# A nanobody on the helix and strand of a GYD domain

The starting design is a 121-residue nanobody set against a bacterial GYD domain-containing protein. Its CDR3 reaches across a helix and a neighbouring strand, while CDR1 and CDR2 gather around the end of that helix and the loop that follows.

Target: MATYTLLTHLTPDAVKSPTDMIRLEQAVADRIRKDCPEVRWLSSYAILGPCDYLDLFEAPDEMAAAKVAAIVRSFGHARTETWTAVPWERFKLVVATAA

Starting nanobody: QVQLVESGGGLVQAGGSLRLSCAASGFTISTFQAYWYRQAPGKEREWVAAITYDGGNTRYADSVKGRFTISRDNAKNTVYLQMNSLKPEDTAVYYCNVNTLRLREPVDDYWGQGTQVTVSA

Folding the sequences together gives this model.
């Protein structure tokens, strides 16, 4: 399992109503729950900066992470970026063994 | 009082079978994704299998595909792992995990204490 960061950029048309926005994101979550059993969610943040949402999850490989991004984008409300992430404690172990 | 308790581990010869159970108490698992993980001595915990909250979709690690089957009985608040054609490399402590996959909402994430599976050559 590896850690992935999903950044979400809502399209201008996605924001019609705050209530409709919450319902849309629930529908996205339901699709991920149905179609991505291998994905384990860690945390989510609303970002007050160049993107709208930042989500952290674990997945077994990049294909599983890509499937999450594809589901999010299939709703037509957002563009996404997916980043691999290495927890700091694990990254320290890699550095300690660097050649 | 939230608790997951694994059972069904033990010693078995190679080629044998075991069925693990993970019983939940203090909460209802019917809205949770469920997972099995394992950890061999001196190794990192690795994912083994996953099942959707409704049982409609399953995934397996390549190392166990065709030999292990994850299932659930939401009426009994229990998740199972049927392990067939066991190999010595399957020896590990097996952990049950359940997780509410909720985008942009708090995540409930519960782990059991584990059950030992030992496969002798």
């Amino acid at each position: 399992m590896a850690t992935y960061t999903l950044l979400t950029h809502l399209t201008p048309d996605a924001v019609k109503s705050p209530t409709d926005m919450i319902r849309l994101e629930q529908a996205v979550a339901d699709r991920i729950r149905k179609d991505c059993p291998e994905v384990r969610w860690l945390s989510s943040y609303a970002i007050l900066g160049p993107c709208d949402y930042l989500d952290l999850f674990e997945a077994p490989d990049e294909m599983a992470a890509a499937k999450v991004a594809a589901i999010v984008r299939s709703f037509g409300h957002a563009r996404t970026e997916t980043w691999t992430a290495v927890p700091w404690e694990r990254f320290k172990l890699v550095v300690a063994t660097a050649a | 009082q939230v608790q997951l308790v694994e059972s069904g581990g033990g010693l078995v010869q190679a080629g044998g079978s075991l069925r693990l159970s993970c019983a939940a108490s203090g909460f209802t698992i019917s809205t949770f994704q469920a997972y099995w993980y394992r950890q061999a001595p001196g190794k990192e915990r690795e994912w083994v299998a996953a099942i959707t909250y409704d049982g409609g979709n399953t995934r397996y690690a390549d190392s166990v595909k065709g030999r292990f089957t994850i299932s659930r009985d939401n009426a009994k608040n229990t998740v199972y792992l049927q392990m067939n054609s066991l190999k010595p490399e399957d020896t590990a402590v097996y952990y049950c995990n359940v997780n509410t996959l909720r985008l942009r909402e708090p995540v409930d994430d519960y782990w059991g204490q584990g059950t030992q599976v030992t496969v002798s050559a």

Residues are numbered sequentially along each chain, not by an antibody scheme. Every structure here, and every gain, loss or tie, is a computational estimate rather than a measurement.

The binder's L101 and L103 lie against a largely hydrophobic patch that includes target A29, I32 and W41. Its CDR2 surrounds target P37. Salt bridges link binder R59 to target E38, binder D109 to target R40, and the framework's E44 to target R90. Each step below alters the incumbent, meaning the best design so far, and is compared with it.

## CDR1 and the tip of CDR3

Step 1 changes Q to D at position 33 and R to S at position 104. The glutamine rests on target R33 and hydrogen-bonds to its backbone. The arginine forms salt bridges with target E25 and D55 and also contacts target T8, S44 and Y53. Binding drops sharply, per the model, and the variant has no reliable placement. Aspartate cannot donate a hydrogen bond as an amide can, and serine cannot pair charges, but their effects are not separable here.

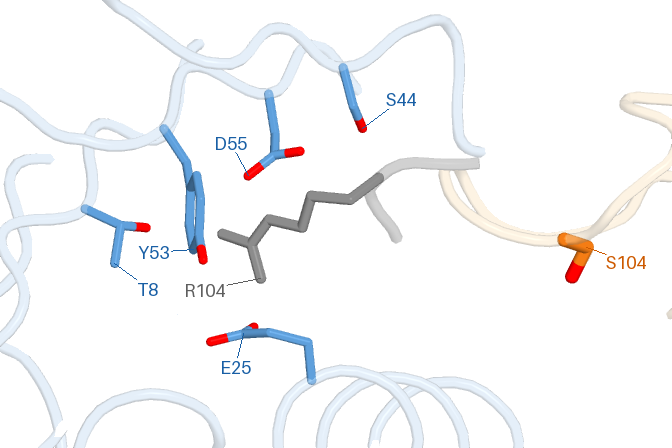
R104S, overlaid on the earlier pose near target T8, E25, S44, Y53 and D55, with the old side chain gray, the new one orange and target residues blue. These views use one predicted model apiece and draw its polar contacts as dashes; the description keeps to bonds found in a majority of the models.

Step 2 changes R to K at position 102, where the arginine only grazes target W41 and S44. The prediction is about equivalent to the incumbent, which stays. Lysine keeps the charge and a faint contact with W41, so this peripheral site probably notices little difference.

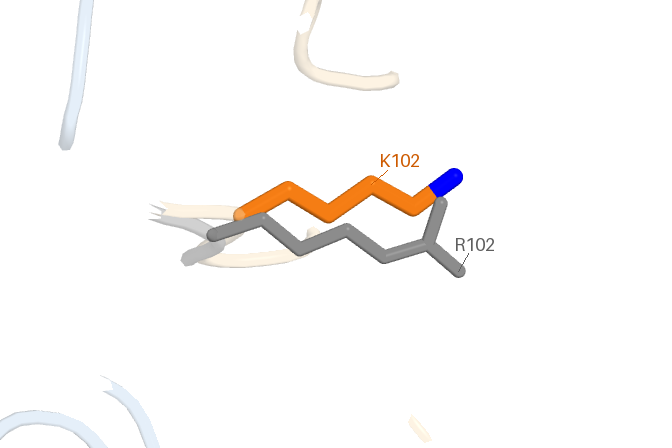
R102K, with no target residue close enough to be drawn.

## CDR2 and its neighbours around target P37

Step 3 pairs T to L at position 52 with N to D at position 99. The threonine lies against target K34 and P37, while the asparagine touches target R40 and hydrogen-bonds to the backbone of target W41. The variant is predicted to associate far less readily, and its position on the target is uncertain. Leucine may crowd the loop, or aspartate may fail to replace the amide's backbone bond.

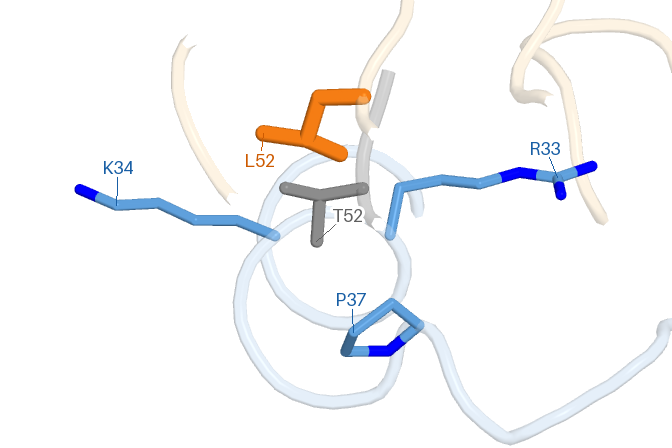
T52L beside target R33, K34 and P37.

Step 4 changes I to L at position 51 and D to W at position 54. The isoleucine just brushes target P37, and the aspartate has no consistent partner. Predicted binding falls, with no dependable pose to inspect. The old contacts do not explain the loss, though either substitution could alter the shape of CDR2.

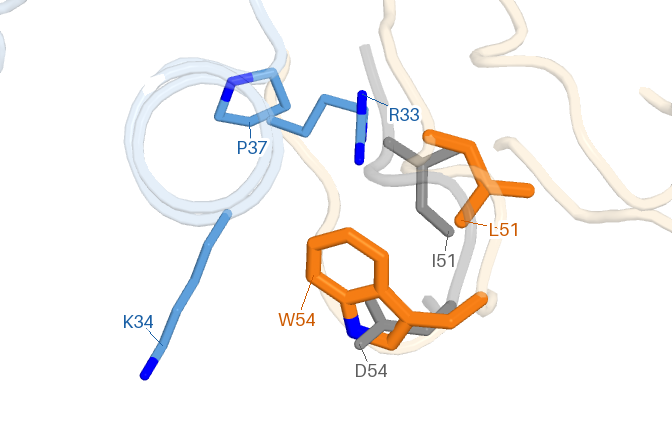
D54W and I51L near target R33, K34 and P37.

Step 5 brings Y to F at position 53 and R to P at position 59. The tyrosine leans on target R33. The arginine covers target P37 and forms a salt bridge with E38, although it also sits near the like-charged target K67. The model rates the pair worse than the incumbent and cannot place it with confidence. Proline removes a charge and constrains the backbone, which seems more disruptive than losing a hydroxyl, but neither substitution is tested alone.

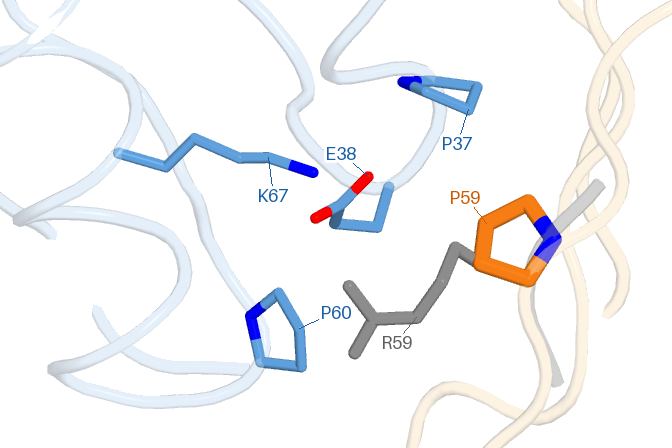
R59P with target P37, E38, P60 and K67.

Step 6 changes only N to Y at position 57, which touches target P37. The variant is expected to bind far less readily, and no convincing arrangement emerges. A broad, rigid ring may be hard to accommodate beside this loop.

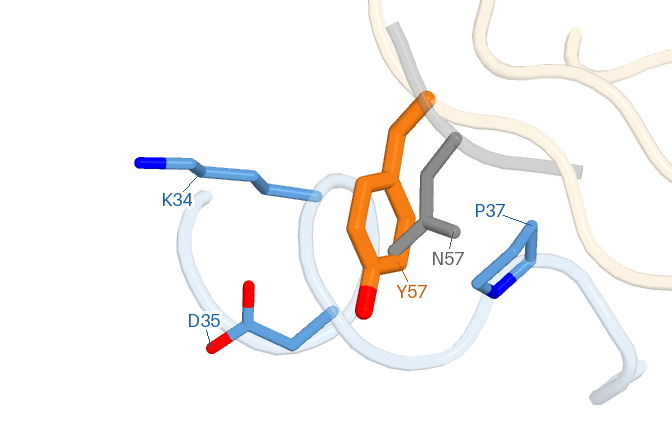
N57Y next to target K34, D35 and P37.

Step 7 changes Q to Y at position 33, replacing the amide that bonds to the backbone of target R33. Modelled binding drops steeply, and the docking is unresolved. Tyrosine is probably too bulky to reproduce a close polar contact at the end of the helix.

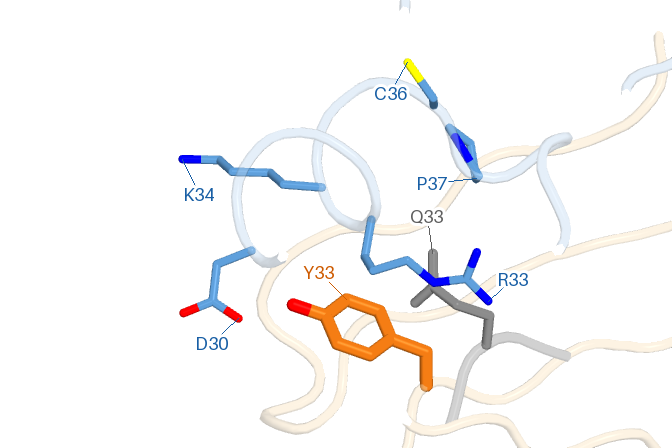
Q33Y among target D30, R33, K34, C36 and P37.

Step 8 combines A to P at position 50 with L to I at position 103. The alanine meets target P37, and the leucine nestles against target V28, A29, I32 and W41. The computed result is worse than the incumbent, again without a trustworthy pose. Proline could distort the strand leading into CDR2, while isoleucine branches nearer the backbone and might fit the patch less well.

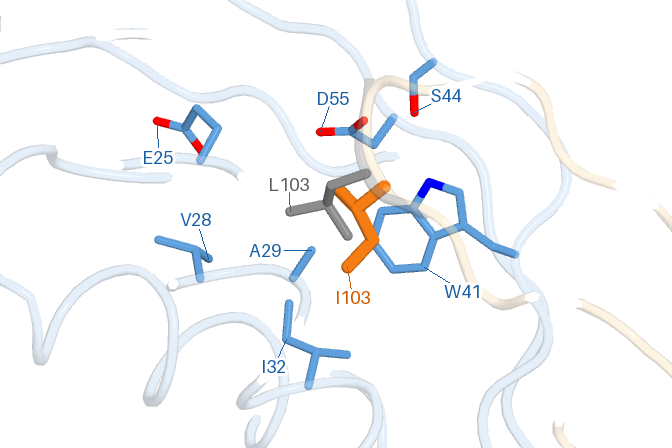
L103I with target E25, V28, A29, I32, W41, S44 and D55.

Step 9 changes N to K at position 57, the asparagine beside target P37. The variant is predicted to associate more readily and becomes the incumbent. Lysine keeps the P37 contact and reaches target D35 to form a salt bridge, while binder R104 loses its hydrogen bond to target T8. Compared with the tyrosine of step 6, a flexible chain with a positive tip appears better suited to this acidic edge.

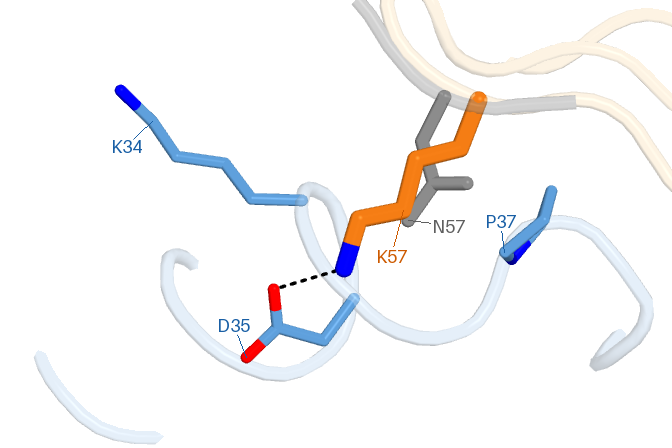
N57K beside target K34, D35 and P37.

## The helix face at target R33

Step 10 changes Q to N at position 33 and L to F at position 101. The glutamine bonds to the backbone of target R33, and the leucine sits among target A29, I32, R33 and W41. Binding rises greatly, per the model, and both substitutions join K57 in the new incumbent.

Asparagine preserves the backbone bond with a shorter side chain. Phenylalanine touches the same residues as leucine, and its own backbone now hydrogen-bonds to R33. Elsewhere, binder Y35 gains a bond to the backbone of target P37, and binder V107 reaches target L42. The ring may fill the patch more fully while the shorter amide allows a closer seat, but the credit belongs to the pair.

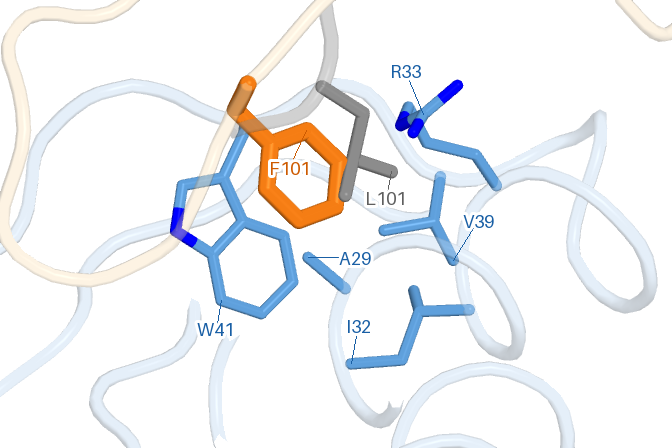
L101F among target A29, I32, R33, V39 and W41.

Step 11 changes N to A at position 33 and T to V at position 52, residues that contact target R33 and target K34 and P37, respectively. The prediction is far worse than the incumbent. Valine keeps threonine's contacts, but alanine loses steady touch with the target. Binder Y35 also gives up its bond to target P37, while binder R104 picks up contacts with target T8 and S44. The missing amide is the likelier cause, although threonine's hydroxyl could matter too.

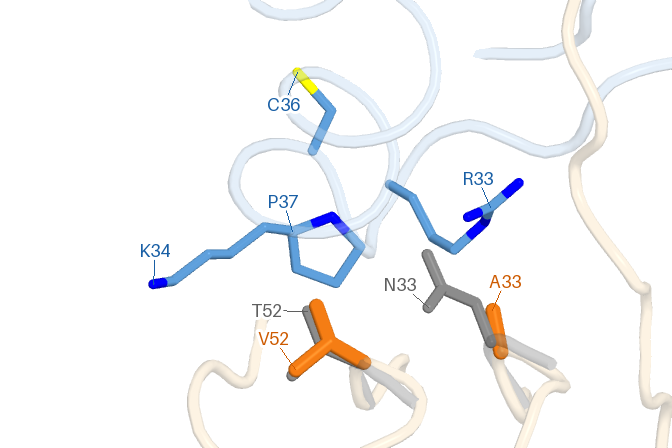
T52V and N33A with target R33, K34, C36 and P37.

## CDR3 along the strand at target R40

Step 12 pairs N to D at position 99 with V to Y at position 107. The asparagine touches target R40 and bonds to the backbone of target W41, and the valine rests on W41 and L42. The variant is predicted to associate much less readily. Aspartate gains a salt bridge with R40 but loses the backbone bond, and tyrosine only skims W41. Binder Y35 loses its hold on target V39, and the bridge from binder E44 to target R90 disappears. These scattered losses suggest that the nanobody shifts, through either substitution or both.

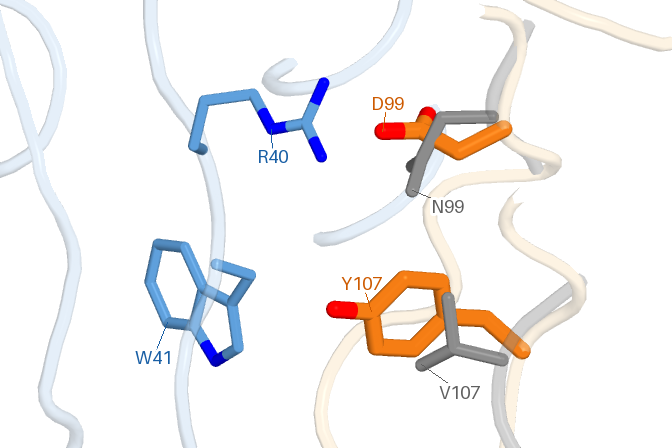
V107Y and N99D near target R40 and W41, with the old binder overlaid on the new pose.

Step 13 changes N to E at position 97, which has only a glancing contact with target R40. Predicted binding drops, even though glutamate lies against R40 and forms a salt bridge with it. The contacts alone do not explain this. Perhaps R40, already paired with binder D109, offers too little to repay the cost of stripping water from another acid.

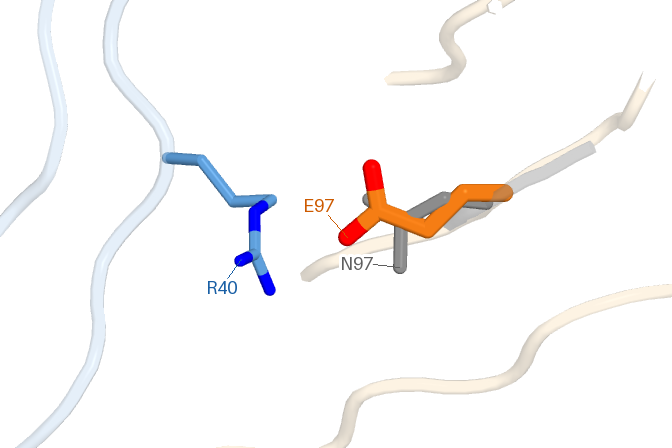
N97E beside target R40.

Step 14 changes R to H at position 102 and R to L at position 104. The first arginine now grazes target Q26 and A29, and the second bridges to target E25 and D55 and touches target Y53. The model rates the variant about level with the incumbent, so neither substitution is kept. Histidine stays peripheral, while leucine trades the salt bridges for contact with target A46 and Y53. Hydrophobic contact can apparently stand in for charge here, so step 1 need not mean that R104 is essential.

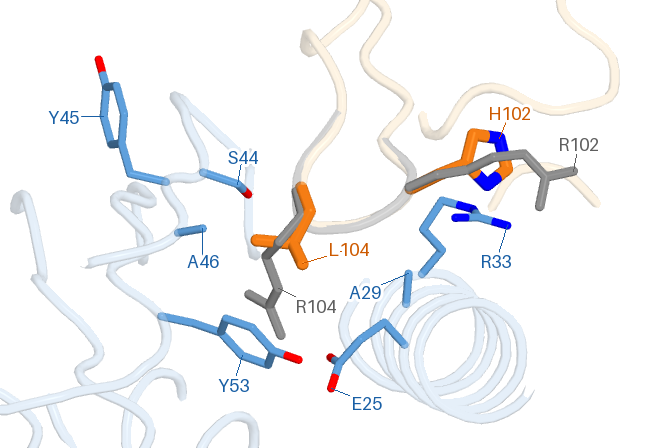
R104L and R102H with target E25, A29, R33, S44, Y45, A46 and Y53.

Step 15 changes only N to L at position 99, replacing the amide bonded to the backbone of target W41. The variant is expected to bind far less readily. Leucine still touches target R40 but cannot make that bond. Binder Y37 and F101 also lose their hydrogen bonds to target R40 and R33, and a new one from binder N97 to R40 evidently does not compensate. Together with both aspartate variants, this suggests that position 99 needs an amide to hold the strand.

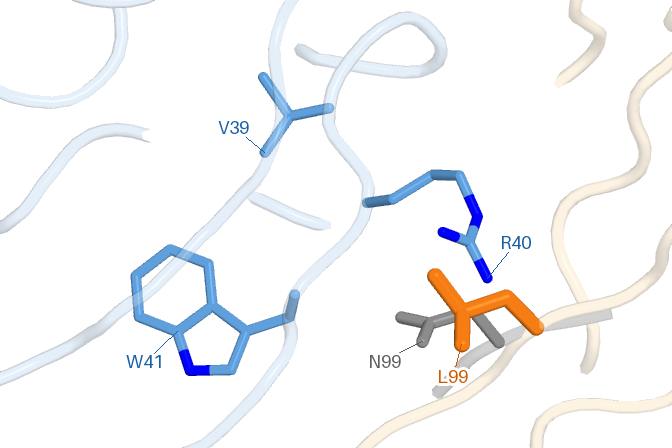
N99L with target V39, R40 and W41.

## The stretch from target R33 to R40

Step 16 changes Y to V at position 53, where the ring now lies against target R33 and K34. Binding falls sharply, per the model. Valine makes no lasting contact, and binder K57 ends up near the like-charged target K67. A broad ring can cover the long stems of arginine and lysine, whereas valine is probably too short to reach them.

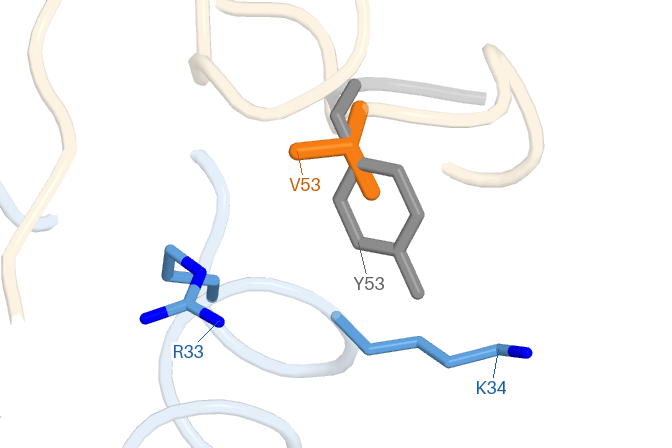
Y53V next to target R33 and K34.

Step 17 changes Y to L at position 35 and R to K at position 102. The tyrosine touches target V39 and R40 and hydrogen-bonds to the backbone of target P37 and V39, while the arginine brushes target Q26 and A29. The prediction is better than the incumbent, and both substitutions are kept.

Leucine gives up those bonds and rests on target E38, and lysine remains marginal. Binder N33, A50 and D109 gain close contact with target P37, E38 and R40, respectively, although binder Y37 loses its bond to R40 and binder W47 leaves target M1. Since lysine alone made little difference in step 2, on an earlier background, leucine is the likelier contributor. Its smaller size may let the neighbours settle closer.

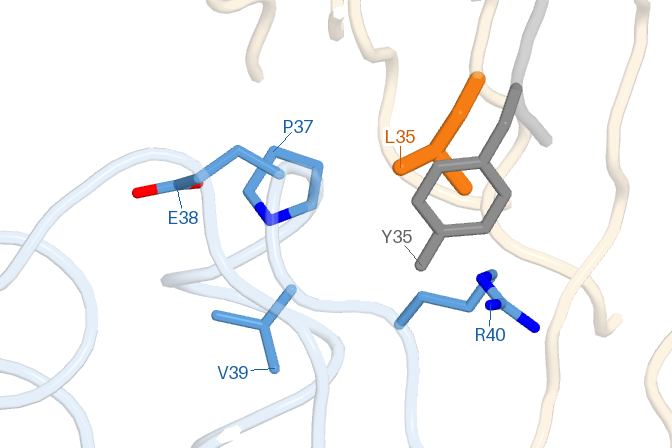
Y35L with target P37, E38, V39 and R40.

## What this target asks of a binder

The best design overall carries Q33N, Y35L, N57K, L101F and R102K. It is predicted to bind far better than the start, with a confidently modelled interface.

Final nanobody: QVQLVESGGGLVQAGGSLRLSCAASGFTISTFNALWYRQAPGKEREWVAAITYDGGKTRYADSVKGRFTISRDNAKNTVYLQMNSLKPEDTAVYYCNVNTFKLREPVDDYWGQGTQVTVSA

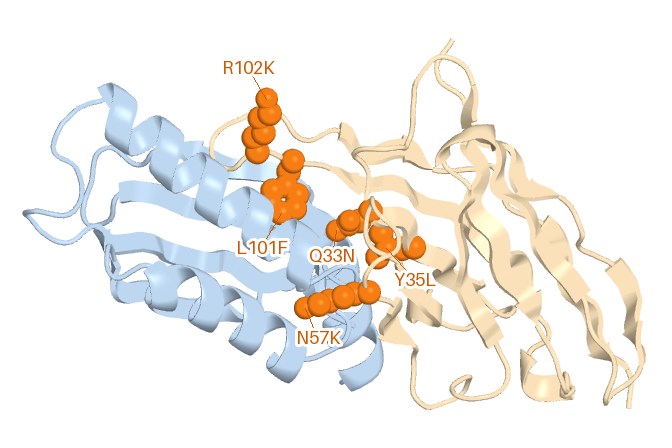
The final complex, with the target pale blue, the binder pale orange and the side chains that differ from the start as orange spheres.

The predictions favor hydrophobic side chains on the patch around target A29, I32 and W41, supplied here by binder F101, L103 and V107. They favor compact amides at binder positions 33 and 99, bonded to the backbone of target R33 and W41. They also favor a ring at binder position 53 over target R33 and K34, and a flexible positive residue at 57 facing target D35. Leucine appears to suit binder position 35, while 102 and 104 tolerate some variety.

The modelled interface retains the salt bridges from binder R59 to target E38 and from binder D109 to target R40, but extra acids aimed at R40 bring no predicted benefit. The predictions also argue against tyrosine at binder positions 33 and 57, a small side chain at 53, and loss of the amide at 99. Prolines at 50 and 59 look unpromising as well, though each is seen only alongside another substitution.